Researcher: How does a small protein grip a surface where exposed hydrophobic side chains lie among acidic groups and backbone atoms that need polar partners? Our target is a PDZ domain-containing protein from a Vulcanimicrobiota bacterium.

Target: MRTDPTSARSDYVSLVTFTRKNVGRNGVWLVGRVHPGGPADRAGLRSGDVVTAVDGVSVQALEEYSALAGLINHATYAISILRAGVRSTRLVEAKRYADIVAAACHLKKSTPRLK

Starting 90-residue minibinder: MRHRYFIAVEVNGRIVDPMEIEAPEESARKIVRRMAERFGVPESRIAVVNDPGLARRARAEQRKLLEMSIEELKRRGGSARILLVPVPPQ

Computed backbone of the complex, before any changes:
Amino acid sequence: MRTDPTSARSDYVSLVTFTRKNVGRNGVWLVGRVHPGGPADRAGLRSGDVVTAVDGVSVQALEEYSALAGLINHATYAISILRAGVRSTRLVEAKRYADIVAAACHLKKSTPRLK
Amino acid sequence: MRHRYFIAVEVNGRIVDPMEIEAPEESARKIVRRMAERFGVPESRIAVVNDPGLARRARAEQRKLLEMSIEELKRRGGSARILLVPVPPQ
Repeated sequence: MRTDPTSARSDYVSLVTFTRKNVGRNGVWLVGRVHPGGPADRAGLRSGDVVTAVDGVSVQALEEYSALAGLINHATYAISILRAGVRSTRLVEAKRYADIVAAACHLKKSTPRLK
Repeated sequence: MRHRYFIAVEVNGRIVDPMEIEAPEESARKIVRRMAERFGVPESRIAVVNDPGLARRARAEQRKLLEMSIEELKRRGGSARILLVPVPPQ
């Protein structure tokens, strides 16, 4: 967990996971968990969506999550998906990591653990 | 305010892999600039084209799954454009 506000300001999060499913020699990126109310949920992403591109860049050849993570590390990005044979592109408005950390710290101060 | 746009790469007059998106204009412009950078297209070749006929062509091309590699765009030496095409209201 990052606690450096300066470093966190350069990072964005969409509160969604992606998993790669290998089918023979081919790989497919799928939307995994989508946090309710998060950026991906608000964009309309759903578990099981096949991700085809980010900002027009095909993800088919990406074998490692770190490459996909680099494509979505922006305040806003377009993600193209395939769902039940229907293609669509969604706008994701990501949160800054620093804002997530600040909100979590506020909750800890407001509800201290008594143990 | 959100508007509907097609965002596409145009190579030699051909629309490639158009995306239809609903976004604020500022967000759409950020996406188009990032695409230009990633595909090696100069910013001077980003065009906002308010042409309903082009929007109809882009929608027709959405049914084709075409992928254009960054290397292919770079080989063409900037003959490509990045298009931002407003979609007329229904």

Modeller: All structures and binding effects here are predicted, not measured. The binder's third strand lies against target A78, T89 and L91, while its first helix covers target D55, G56, V57 and H74. Each variant edits the reference, the best binder so far.

Researcher: Does F39L+I70A hold the target as well as the start?

Modeller: Yes, and it is predicted to hold better. In the first helix, L39 keeps target V57 but leaves G56, which binder M35 picks up. Binder R2 gains a salt bridge to target E93, although R34 loses its hydrogen bond to target H74. Position 70 has no steady contact either way. The smaller leucine may let the helix settle differently, but neither edit is isolated. Both carry forward in the new reference.

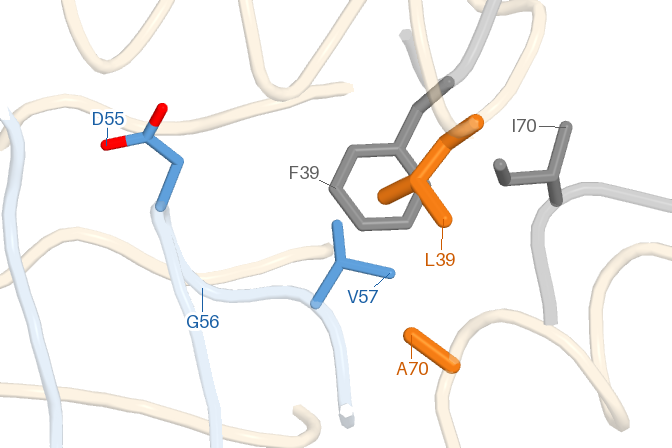
F39L+I70A with target D55, G56 and V57; old side chains are gray, new ones orange and target residues blue. The close-ups each come from a single predicted structure, whose polar contacts are dashed; the text follows the consensus of the predictions, so the two can differ.

Researcher: Does E22Y+R34Y+R38F+L39V gain or lose affinity?

Modeller: It loses much of its predicted affinity, with no reliable placement on the target. In the reference, R34 pairs with target D55 and hydrogen-bonds to the T76 backbone, while R38 bonds to the target's V54 backbone. Aromatic rings lack arginine's charge and flexible reach, a plausible cause.

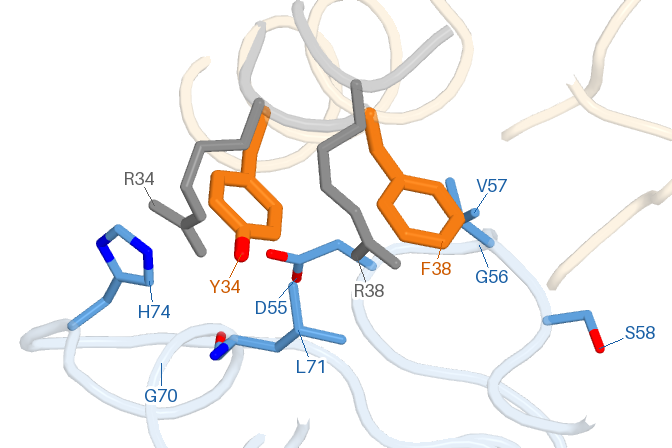
R38F+R34Y overlaid on the reference pose, with target D55, V57, L71 and H74.

Researcher: True or false: I31M+M35N strengthens binding.

Modeller: False; predicted binding gets far weaker, and the pose is uncertain. I31 packs against target D55, Y77 and A78, and M35 covers G56. A flexible methionine and a short polar asparagine may fill that space poorly.

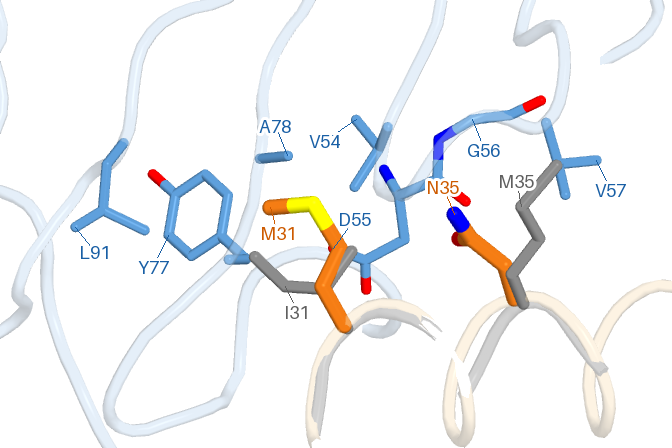
I31M+M35N overlaid on the reference pose, with target D55, G56, Y77 and A78.

Researcher: Is binding impaired by R2E+R34K+M35L+L39H?

Modeller: Yes, severely in the prediction, leaving no trustworthy pose. R2E puts an acid where arginine pairs with target E93, inviting repulsion. Three contacting helix residues also change, so blame cannot be assigned.

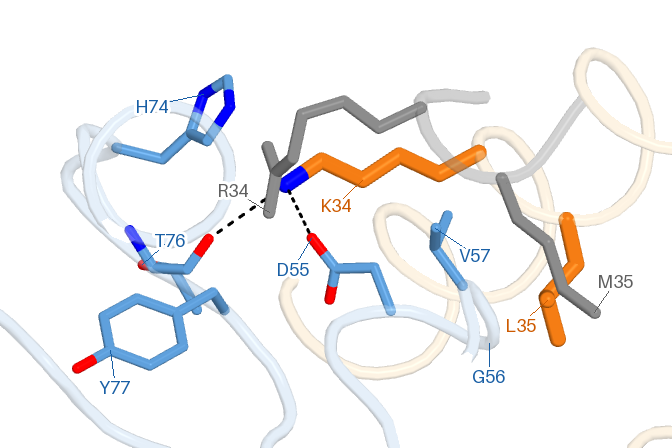
R34K+M35L with target D55, G56, H74 and T76.

Researcher: Is M35Q+L39F+A58L+A70L a stronger or weaker binder than the reference?

Modeller: A weaker one, as modelled. Q35 trades packing on target G56 for a hydrogen bond to the D55 backbone. F39 and L70 touch target V57, and L58 has no steady contact. Binder R38 loses its bond to target V54, perhaps outweighing the additions.

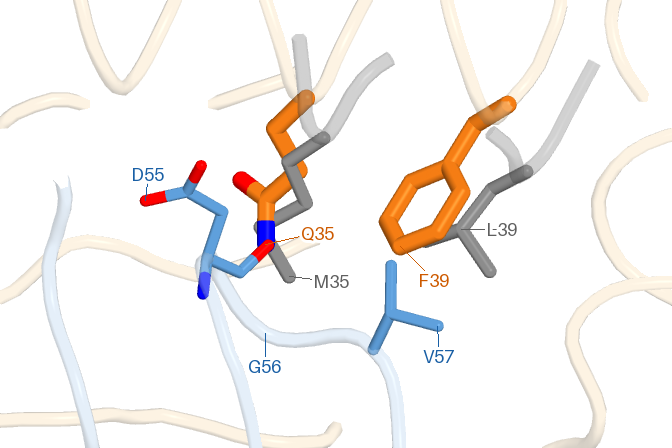
M35Q+L39F with target D55, G56 and V57.

Researcher: Does R2L+I21T+S27A+R34Y hold on as well as the reference?

Modeller: No, it is predicted to hold far less well, without a dependable pose. It removes the arginines that pair with target E93 and D55, and puts polar threonine where I21 packs on target A78, T89 and L91. Any of these could hurt.

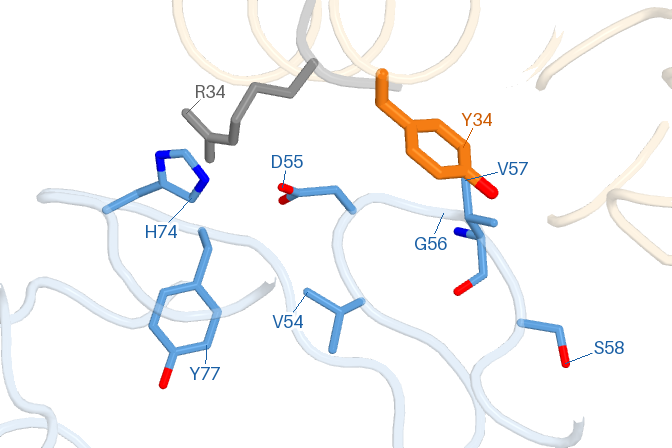
R34Y overlaid on the reference pose, with target D55, H74 and Y77.

Researcher: Does E20F+P24M+I31T+E71R gain or lose affinity?

Modeller: Computed affinity drops sharply, and no convincing pose emerges. Binder E20, P24 and E71 make little or no contact, so I suspect I31T, which offers target Y77 and A78 less hydrophobic surface.

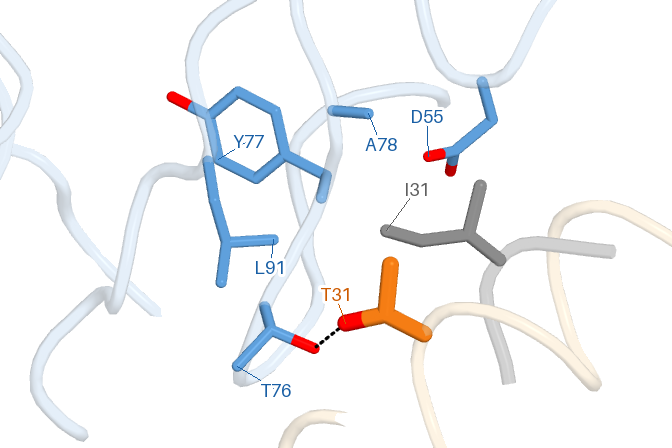
I31T with target D55, Y77 and A78.

Researcher: True or false: S27L+R34K+R38K+L39M strengthens binding.

Modeller: False; modelled binding is much weaker and its geometry unresolved. Lysine keeps the charge but lacks arginine's broad, flat hydrogen-bonding group, which may matter at the target's V54 and T76 backbone.

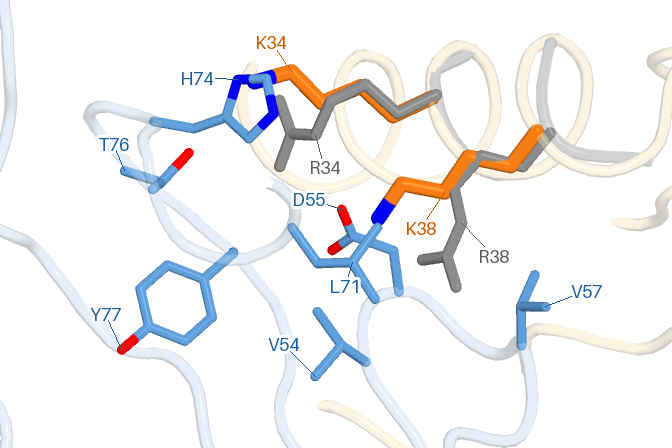
R38K+R34K overlaid on the reference pose, with target V54, D55, L71 and T76.

Researcher: Is binding impaired by R2M+L39Q?

Modeller: Yes, it is predicted to suffer. The salt bridge from position 2 to target E93 disappears, as does packing from position 39 on target V57. Neither replacement finds a steady partner, consistent with one site preferring charge and the other a nonpolar group.

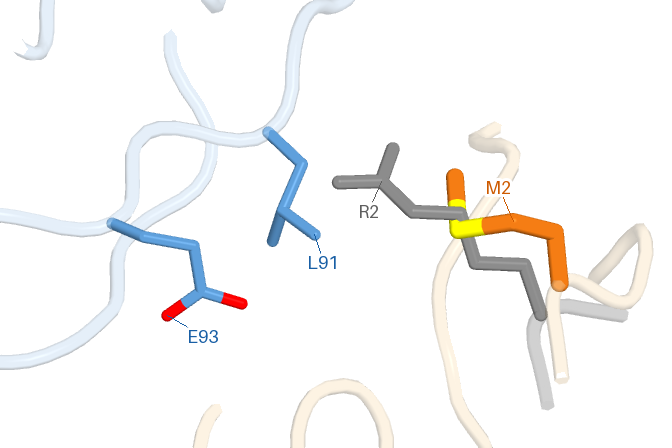
R2M with target L91 and E93.

Researcher: Is M19L+E20D+E67G+S79T stronger or weaker?

Modeller: Much weaker, by prediction. M19, on the third strand, spans target G56 and T89, whereas L19 packs only on D55. The other edited positions hardly meet the target. Binder R2 and R38 also lose their polar links, so the interface may have shifted.

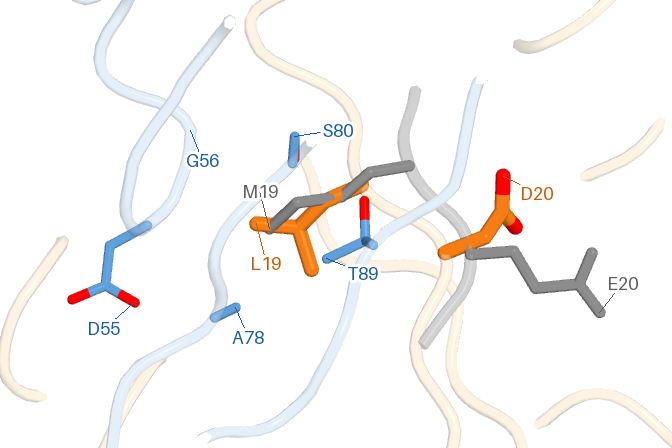
M19L+E20D with target D55, G56 and T89.

Researcher: Does V11L+E20D+M35I+R56E hold on as well as the reference?

Modeller: No, its predicted grip is far poorer. Position 35 moves from target G56 to D55, and binder M19 also leaves G56. Glycine has no side chain, so covering it takes reach that branched isoleucine may lack. The other edits, with little direct contact, could still contribute.

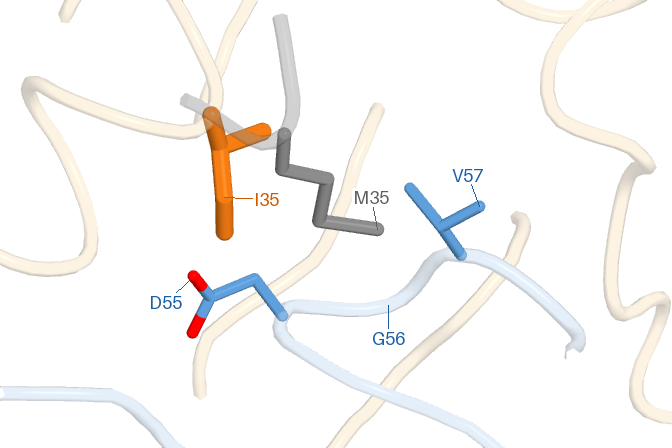
M35I with target D55, G56 and V57.

Researcher: Does R2M+R34P+L39Y+L65F gain or lose affinity?

Modeller: It loses heavily in the model, with no credible pose. The arginines pairing with target E93 and D55 are gone, and proline probably disrupts the contacting helix.

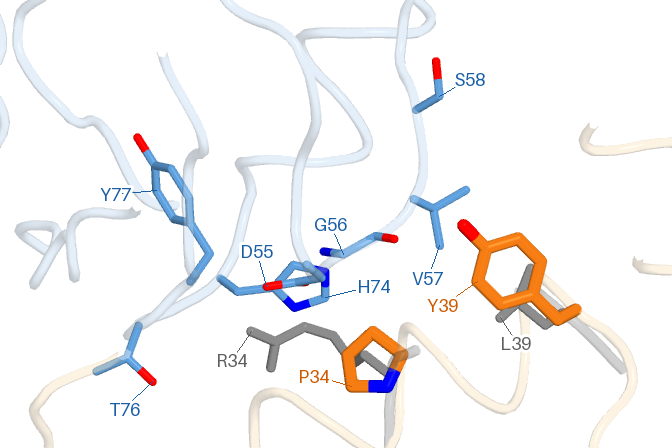
R34P+L39Y overlaid on the reference pose, with target D55, V57 and H74.

Researcher: True or false: E22L+A23F strengthens binding.

Modeller: False; predicted binding falls steeply. L22 has no steady contact. A23 touches only target L91, while F23 adds A78 and R90, but binder R2 and R38 lose their links to target E93 and V54. The ring may wedge the partners out of alignment.

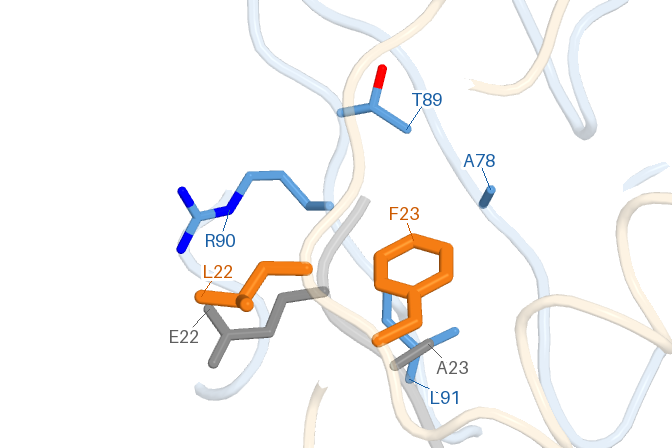
A23F+E22L with target A78, R90 and L91.

Researcher: Is binding impaired by E22Y+R38K?

Modeller: Yes, greatly, as computed. Position 22 only grazes target L91 either way. K38 keeps target V57 but loses L71 and the V54 backbone bond, suggesting that charge alone is insufficient.

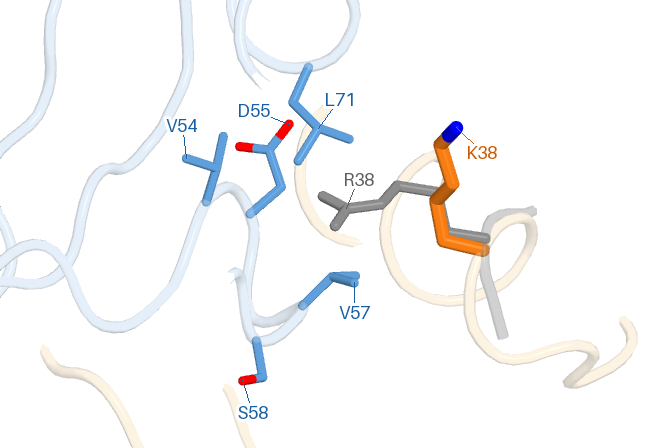
R38K with target V54, V57 and L71.

Researcher: Is I21V+R38V stronger or weaker?

Modeller: It is expected to be far weaker. One carbon shorter, V21 merely brushes target A78, T89 and L91, while V38 retains only target V57. Both contact patches thin out together.

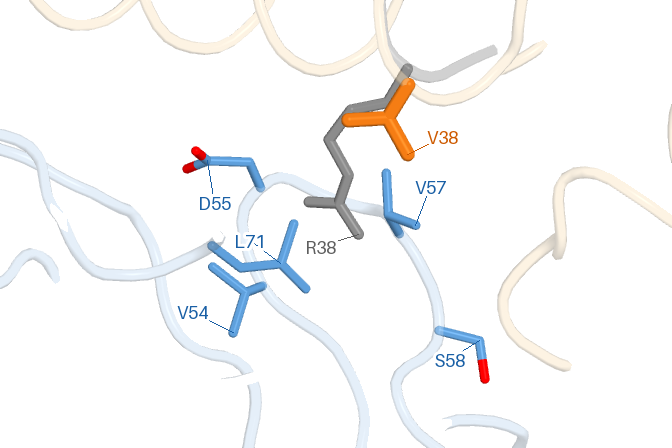
R38V with target V54, V57 and L71.

Researcher: Does E20T+R38A hold on as well as the reference?

Modeller: No, much less well in the prediction. Position 20 stays marginal. A38 touches target V57 but cannot reach L71 or bond to V54, and binder L39 loses V57. This again points to arginine's length and polar tip.

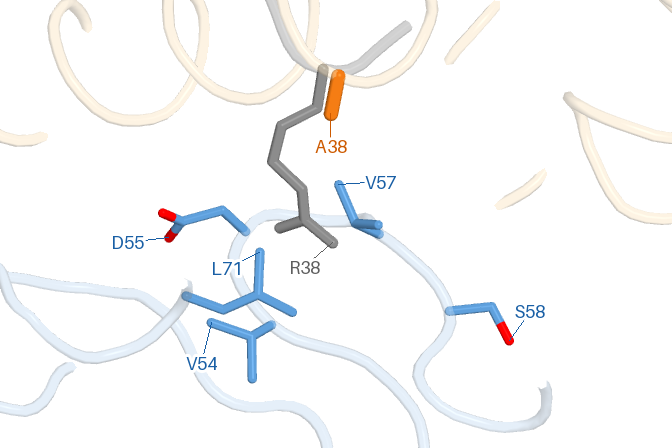
R38A with target V54, V57 and L71.

Researcher: Does R34K+M35N gain or lose affinity?

Modeller: Predicted affinity falls a long way. K34 preserves the salt bridge to target D55 and the T76 backbone bond, but N35 leaves target G56, as does binder M19. That casts suspicion on M35N without clearing the lysine.

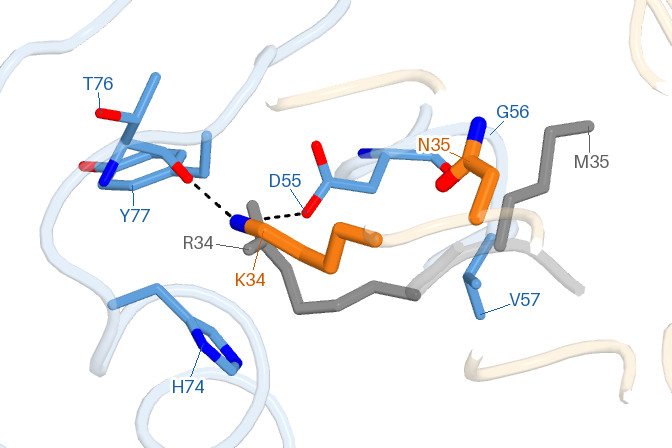
R34K+M35N with target D55, G56, H74 and T76.

Researcher: True or false: M19F+A58L+Q62M+G77A strengthens binding.

Modeller: True, predicted binding improves. F19 keeps target G56 and T89, and binder R34 adds packing on target D55. The other three positions have no steady contact before or after. A flat ring may suit the exposed glycine, but the contacts barely change and do not identify the cause. All four edits carry forward.

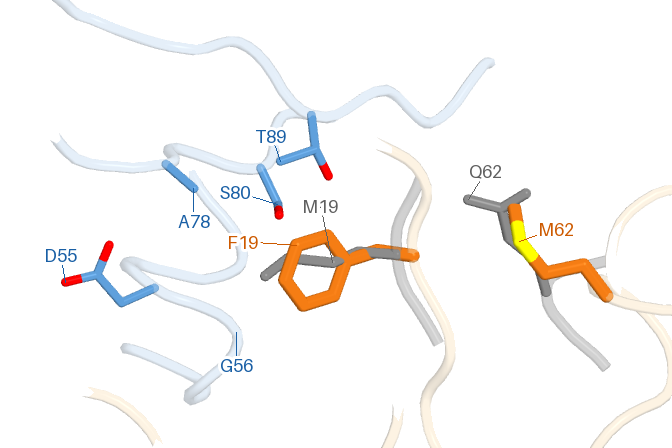
M19F+Q62M with target D55, G56 and T89.

Researcher: Which design is best overall, and what does this target want?

Modeller: The best combines F39L+I70A with M19F+A58L+Q62M+G77A. It is predicted to bind far better than the start, with a confidently modelled interface.

Final sequence: MRHRYFIAVEVNGRIVDPFEIEAPEESARKIVRRMAERLGVPESRIAVVNDPGLARRLRAEMRKLLEMSAEELKRRAGSARILLVPVPPQ

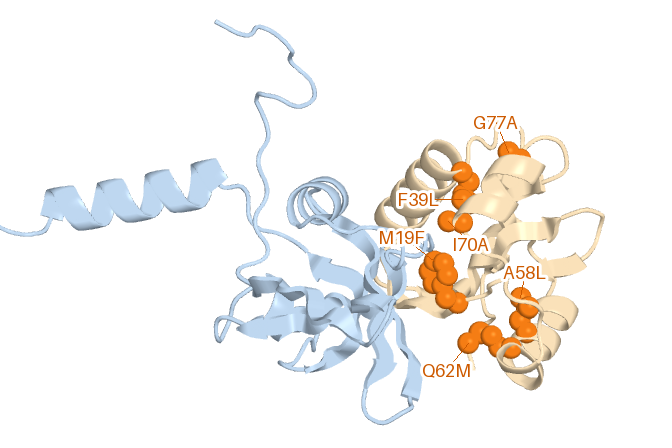
The final complex, with the target pale blue, the binder pale orange and side chains that differ from the start as orange spheres.

The predictions favor arginine at three binder positions: 34 for target D55 and the T76 backbone, 38 for the target's V54 backbone, V57 and L71, and 2 for target E93. Around them they favor hydrophobic side chains of the appropriate size: binder F19 and M35 over target G56, I21 and I31 around target A78, L39 against target V57, and a small A23 beside target L91.

They disfavor replacing those arginines, even with lysine at 34 or 38, making the packing residues shorter or polar, and adding bulk at 23. Extra contacts do not guarantee better predicted binding, and since every variant combines edits, each preference remains an inference.